# A minibinder against a Spirochaetota nucleotidyl transferase domain

The starting design was a helical minibinder of 82 residues that laid its fourth helix across a polymerase nucleotidyl transferase domain-containing protein from Spirochaetota. All structures and outcomes here came from computed predictions, and no affinity was measured.

Target sequence: MLNETIDKIKQIIIDEYHPDKIILFGSYARGDYRPDSDIDLLIISDKEKDLPRYKRGLQVRLKLSKVHAAKDLLFYTHDDFNKWKHIRQSFAASVAREGVNLYEK

Starting binder sequence: MSELRERVREILRGMSPVPAVPAIVRLVKRYADEYSFEEVPELLREVLPEFLDDDEADHQHSVLAYFIRKYYRRRARERRAQ

The acidic beginning of helix 4 met target Arg53, its middle rested on a hydrophobic patch formed by target Phe25, Leu74 and Phe91, and its basic end faced target Asp36, Asp38, Asp40 and Asp72. Every mutation was made in the binder. Each mutant was built from, and compared with, the working design, meaning the best design up to that point.

## The aspartate cluster and the hydrophobic patch

The first mutant changed Glu56 to Gln and Arg73 to Asn. Glu56 had grazed target Trp84, while Arg73 formed salt bridges with target Asp38 and Asp72. The mutant was predicted to bind far more weakly. Gln56 settled against Trp84 and binder Asp55 paired with target Lys83, but the short, neutral Asn73 held nothing. Losing the arginine's bridges probably outweighed those gains.

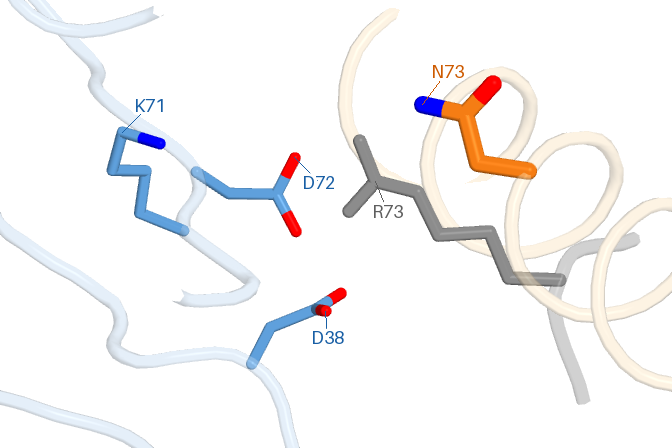
Arg73 to Asn, with the old side chain gray, the new one orange, and target Asp38, Lys71 and Asp72 blue. Each close-up shows one of several predicted models, with close polar atoms joined by dashes; the text follows the consensus of the predictions, so the two can differ.

Next came Asp55 to Gln with Tyr66 to Asp. Asp55 had paired with target Arg53, and Tyr66 had covered the hydrophobic patch while hydrogen bonding to target Asp40. Predicted binding was much weaker, and the binder could not be placed reliably. A carboxylate would plausibly leave the patch uncovered and repel the nearby aspartates.

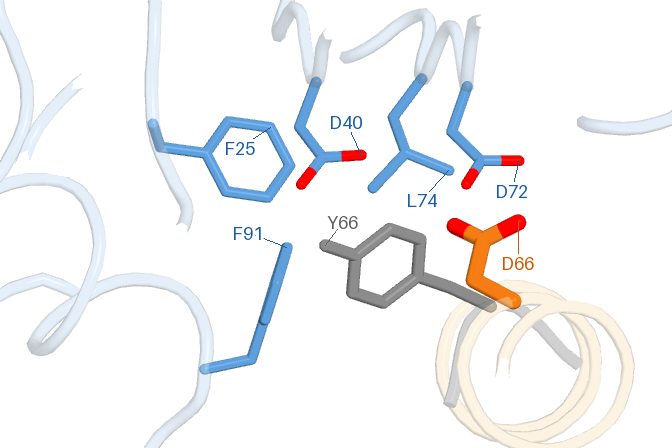
Tyr66 to Asp, overlaid on the earlier pose, with target Phe25, Asp40, Asp72, Leu74 and Phe91.

Lys70 to Met and Arg77 to Phe replaced a lysine that bridged target Asp38, Asp40 and Asp72 and an arginine that bridged target Asp36. This mutant was predicted to bind far more weakly, with no dependable pose. Hydrophobic side chains presumably offered the exposed carboxylates nothing in place of positive charge.

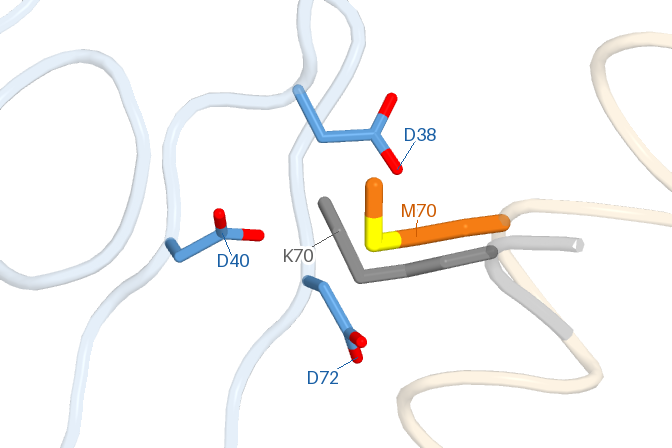
Lys70 to Met beside target Asp38, Asp40 and Asp72.

Tyr66 to Lys, over the hydrophobic patch, was combined with Arg73 to Lys, opposite target Asp38 and Asp72. The prediction was for much weaker binding, and the arrangement of the complex became uncertain. Extra positive charge near the aspartates apparently could not make up for the aromatic ring and the arginine.

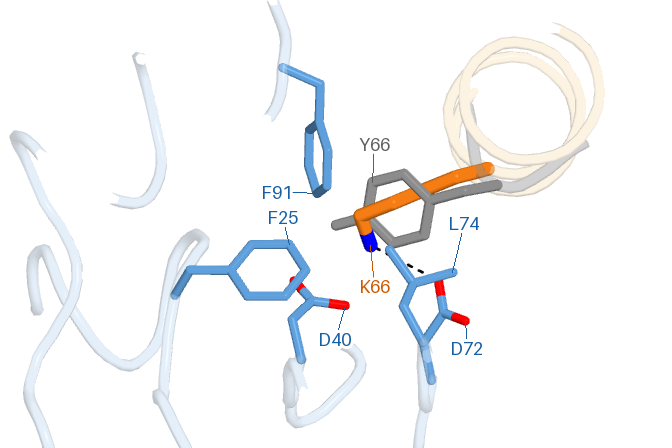
Tyr66 to Lys among target Phe25, Asp40, Asp72, Leu74 and Phe91.

Another mutant carried Glu56 to Arg, at the edge of target Trp84, and Arg69 to Tyr, where the arginine had paired with target Asp72. It was predicted to bind more weakly. Tyr69 found no steady partner, and Arg56 sat near the like charge of target Lys83. Either the lost bridge or the repulsion could have contributed.

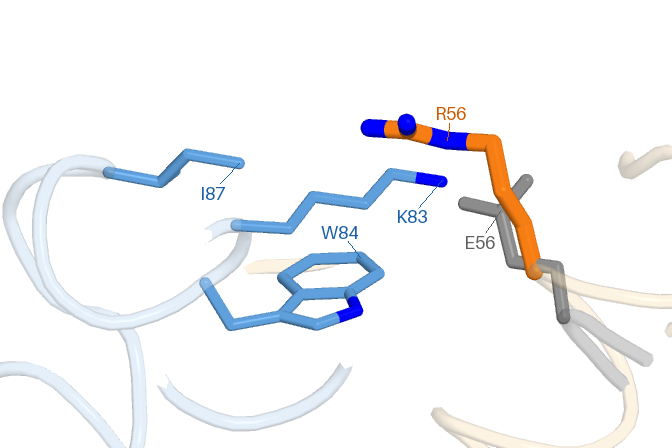
Glu56 to Arg near target Lys83, Trp84 and Ile87.

Arg69 to Met altered the same partner of target Asp72, alongside Arg74 to Glu at a position that only brushed target Arg34. Modelled binding weakened. Neither new side chain kept a stable contact, which again suggested a role for the Arg69 bridge, although Glu74 also made this end of the helix less positive.

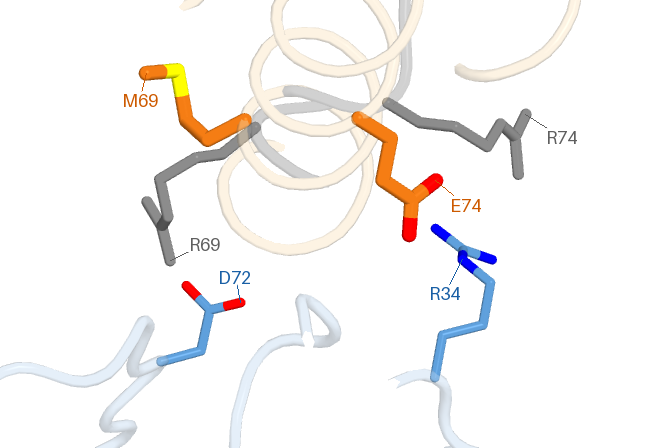
Arg69 to Met and Arg74 to Glu with target Arg34 and Asp72.

Tyr66 to Phe removed the hydroxyl that bonded to target Asp40, and Arg77 to Glu reversed the charge facing target Asp36. Together they gave weaker predicted binding. Phe66 still lay on target Phe25 and Leu74 but lost the hydrogen bond and its contact with target Phe91. Glu77 disengaged, probably repelled by the aspartates.

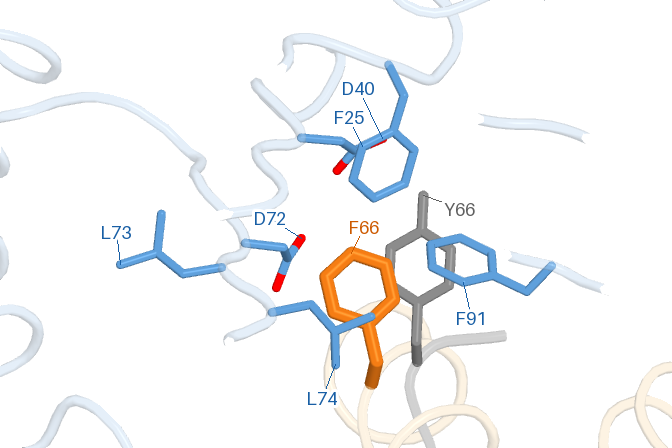
Tyr66 to Phe with target Phe25, Asp40, Asp72, Leu73, Leu74 and Phe91.

Tyr66 to Phe was then paired with Asp55 to Glu, which lengthened a partner of target Arg53. This mutant too was predicted to bind more weakly. Glu55 kept the salt bridge but lost a backbone hydrogen bond, Phe66 shed the same interactions as before, and binder Arg69 let go of target Asp72. The two phenylalanine mutants suggested that the hydroxyl mattered, though neither isolated it.

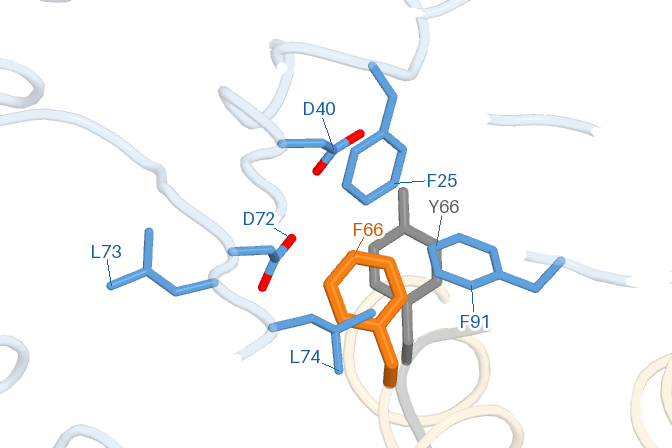
Tyr66 to Phe against target Phe25, Asp40, Asp72, Leu73, Leu74 and Phe91.

## The rim at target Lys83 and the length of helix 4

Asp54 to Ala and Glu56 to Asp were made near the beginning of helix 4, still in the starting design. Asp54 had no steady contact, and Glu56 only skimmed target Trp84. The mutant was predicted to bind more tightly and became the working design. Asp56 formed a salt bridge with target Lys83, binder Ser62 gained a hydrogen bond to target Tyr76, and Ala54 stayed free of the target. The shorter acid may have placed its charge better, though the alanine could also have helped.

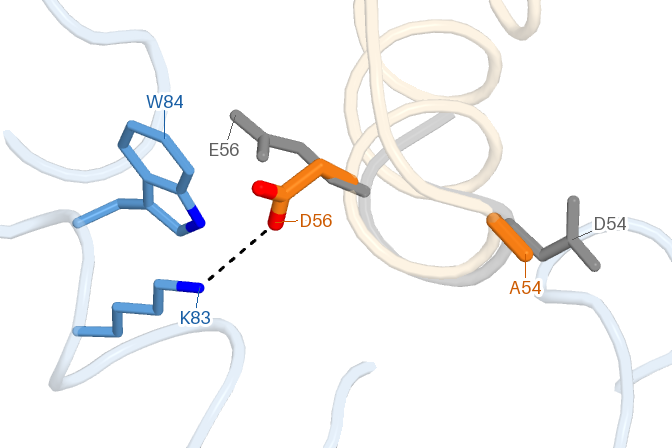
Glu56 to Asp and Asp54 to Ala with target Lys83 and Trp84.

Phe67 to Val shrank a residue resting on target Phe91, while Lys70 to Arg enlarged the one bridging target Asp38, Asp40 and Asp72. Binding was predicted to weaken. Val67 no longer reached the target, and both Arg70 and binder Arg69 lacked a bridge to Asp72. Lost aromatic packing and a poorer fit among the carboxylates were both plausible causes.

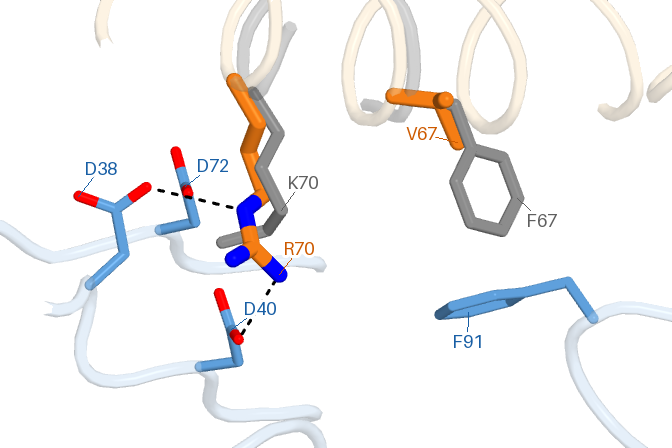
Lys70 to Arg and Phe67 to Val with target Asp38, Asp40, Asp72 and Phe91.

Phe67 to Ile put a different branched side chain opposite target Phe91. It came with Arg77 to His, where the arginine now bonded to the backbone of target Asp36 and bridged target Asp38. The pair was predicted to bind more weakly. Ile67 lost its contact, and His77 hydrogen bonded to Asp36 without a salt bridge. Hydrophobicity alone seemed insufficient at position 67 without the ring's reach.

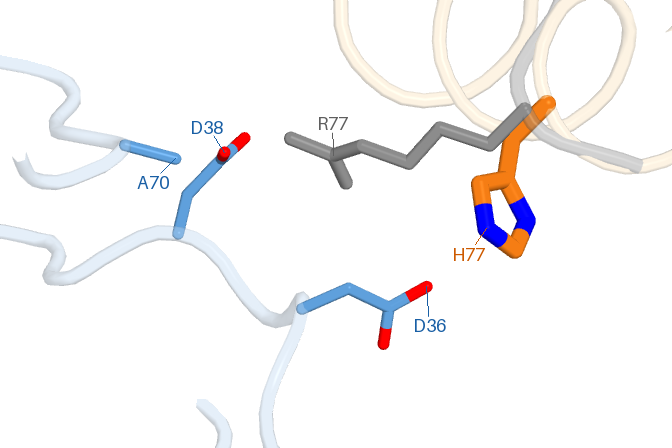
Arg77 to His near target Asp36, Asp38 and Ala70.

Asp58 to Trp and His59 to Glu changed two neighbours. Asp58 had held both the backbone and the side chain of target Arg53, and His59 had nestled among target Arg53, Tyr76, Asp80 and Trp84. Predicted binding fell sharply, and no trustworthy pose emerged. Tryptophan could not supply the aspartate's charge, and Glu59 may have been repelled by Asp80.

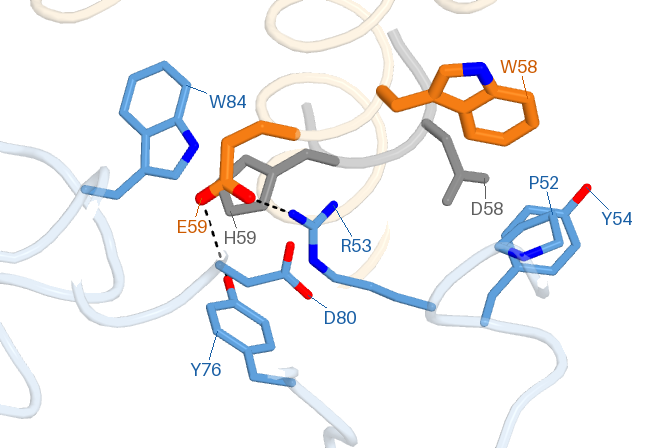
His59 to Glu and Asp58 to Trp with target Pro52, Arg53, Tyr54, Tyr76, Asp80 and Trp84.

Lys70 to Arg and Arg77 to Lys swapped two basic residues along the aspartate cluster, preserving net charge. The result was predicted to bind more weakly. Arg70 bridged only target Asp40, while Lys77 kept the backbone bond to target Asp36 but lost target Asp38. The length and shape of each cation appeared to matter as well as its charge.

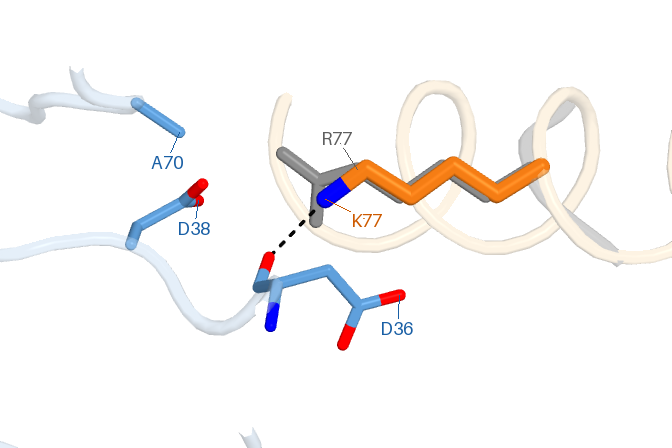
Arg77 to Lys beside target Asp36, Asp38 and Ala70.

## The strand around target Phe75 and its surroundings

Arg26 to Glu changed a helix 2 residue with no steady target contact, and Ser62 to Gln lengthened one that touched target Arg53 and bonded to target Tyr76. Tighter binding was predicted, so both mutations joined the working design. Gln62 lay against target Arg53, Leu74 and Phe75 and hydrogen bonded to the Phe75 backbone. Binder His59 bonded to Tyr76, although binder Asp55 and Lys70 lost their respective bridges to target Arg53 and Asp72. Since Glu26 made no lasting contact, the amide's reach to the strand was the likelier explanation, but it was not tested alone.

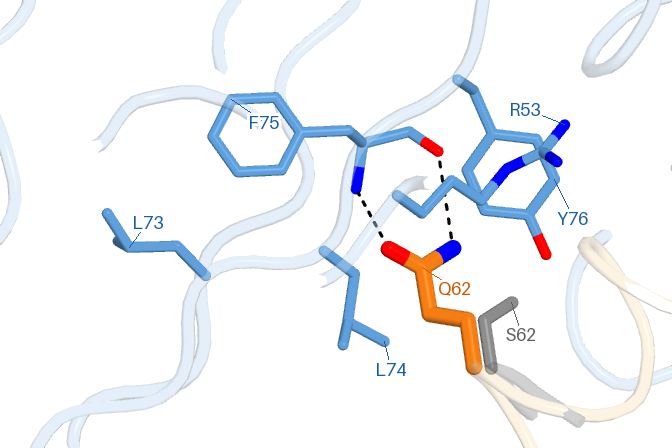
Ser62 to Gln with target Arg53, Leu73, Leu74, Phe75 and Tyr76.

Lys70 to Tyr and Arg77 to Ile followed. Both old residues had paired with target Asp38, and the lysine also with target Asp40. This mutant was predicted to bind far more weakly and had no reliable placement. As with methionine and phenylalanine earlier, removing both charges probably left the acidic cluster poorly matched.

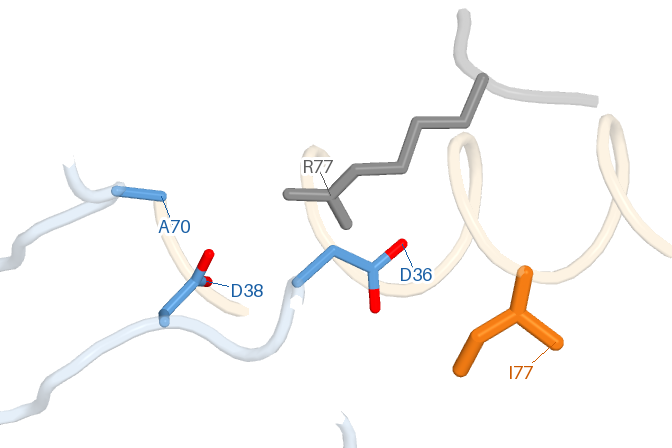
Arg77 to Ile, overlaid on the earlier pose, with target Asp36, Asp38 and Ala70.

Tyr66 to Trp enlarged the ring on the hydrophobic patch, and Arg69 to Leu replaced a partner of target Asp72. Computed binding was much weaker, with the pose too uncertain to assign contacts. The indole may have fitted poorly where tyrosine both packed and hydrogen bonded, and leucine could not form a salt bridge.

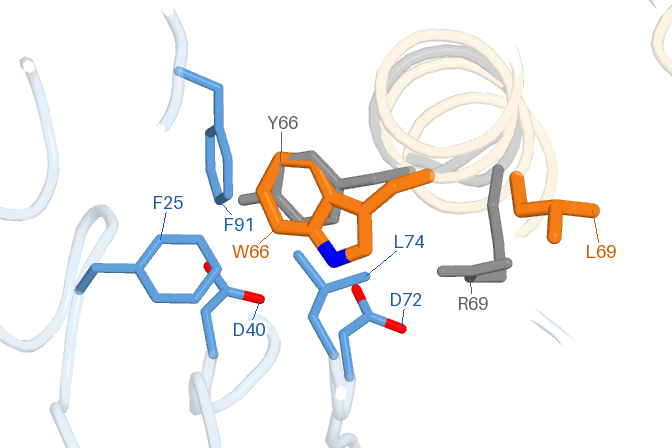
Tyr66 to Trp and Arg69 to Leu with target Phe25, Asp40, Asp72, Leu74 and Phe91.

His59 to Asn and Gln62 to Pro altered the residues that bonded to target Tyr76 and the target Phe75 backbone. The mutant was predicted to bind far more weakly. Asn59 found new hydrogen bonds to target Asp80 and Trp84 but left Tyr76, and Pro62 touched only target Arg53. Besides giving up the strand, proline probably strained helix 4, because it lacks a backbone NH.

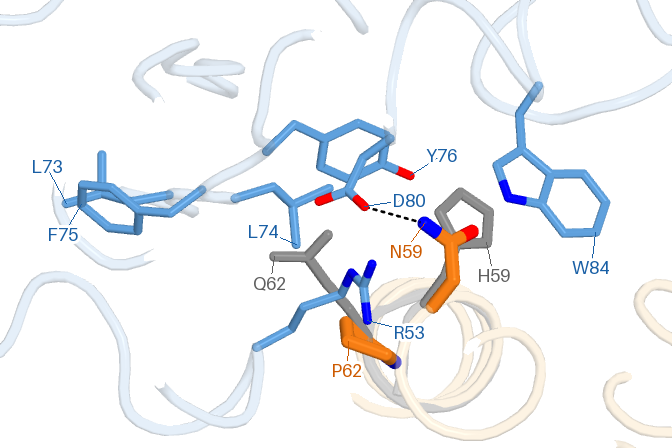
His59 to Asn and Gln62 to Pro with target Arg53, Leu73, Leu74, Phe75, Tyr76, Asp80 and Trp84.

## The supporting scaffold and the end of helix 4

Glu10 to Ala in helix 1 and Leu52 to Tyr in a loop changed positions without steady target contacts. This mutant was predicted to bind more tightly and became the working design. Neither new residue engaged the target, and binder Gln60 lost its packing against target Trp84, so the contacts did not explain the gain.

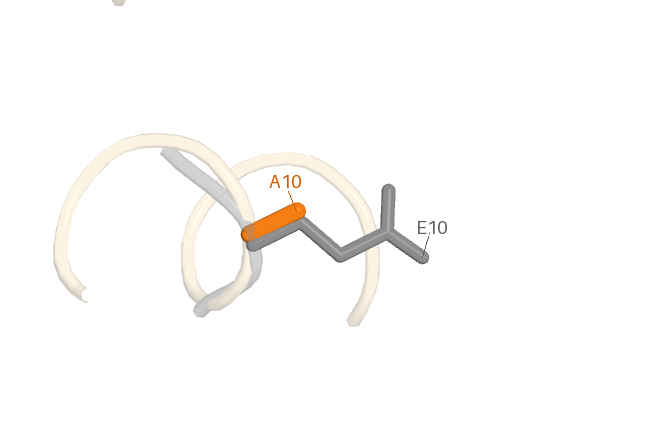
Glu10 to Ala, with no target residue near enough to be drawn.

Arg73 to Gly and Arg77 to Gln replaced arginines that between them bridged target Asp36, Asp38 and Asp72, with Arg73 also bonding to the backbone of target Lys71. Weaker binding was predicted. Gly73 made no stable contact, and Gln77 merely grazed target Arg34 and Asp36. Lost charge pairing was the likely cause, perhaps compounded by glycine loosening the helix.

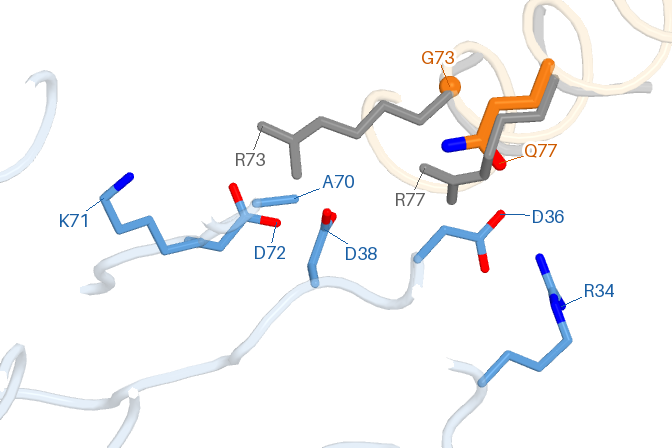
Arg77 to Gln and Arg73 to Gly with target Arg34, Asp36, Asp38, Ala70, Lys71 and Asp72.

## The interface as a whole

The best design carried Glu10 to Ala, Arg26 to Glu, Leu52 to Tyr, Asp54 to Ala, Glu56 to Asp and Ser62 to Gln. It was predicted to bind far more tightly than the starting design, through a confidently modelled interface.

Final binder sequence: MSELRERVRAILRGMSPVPAVPAIVELVKRYADEYSFEEVPELLREVLPEFYDADDADHQHQVLAYFIRKYYRRRARERRAQ

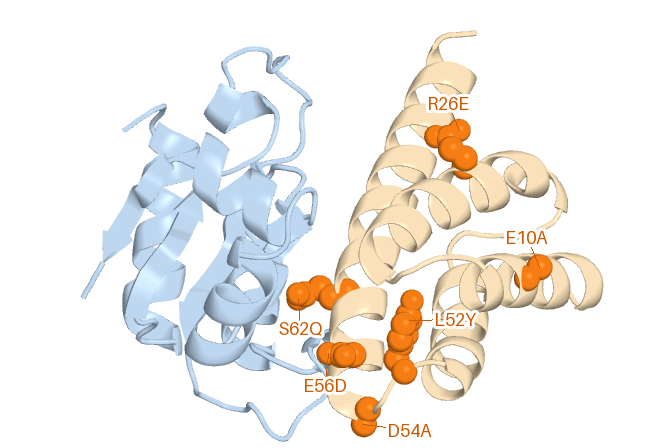
The final complex, with the target pale blue, the binder pale orange, and side chains that differ from the start as orange spheres.

Because mutations came in pairs, the role of each position remained an inference. The predictions favored a helix whose chemistry changed along its length. It began with short acids, Asp56 for target Lys83 and Asp58 for target Arg53, followed by His59 and Gln62 to hydrogen bond with the target strand. Its middle was aromatic, with Tyr66 covering the hydrophobic patch while bonding to target Asp40, and Phe67 joining Val63 against target Phe91. Its end was basic, with Arg69, Lys70, Arg73 and Arg77 spread across the target's aspartates.

The predictions disfavored mutants that neutralized, reversed or swapped those basic residues, replaced Tyr66, shrank Phe67, put bulk at position 58 with an acid at 59, or brought proline or glycine into the binding helix.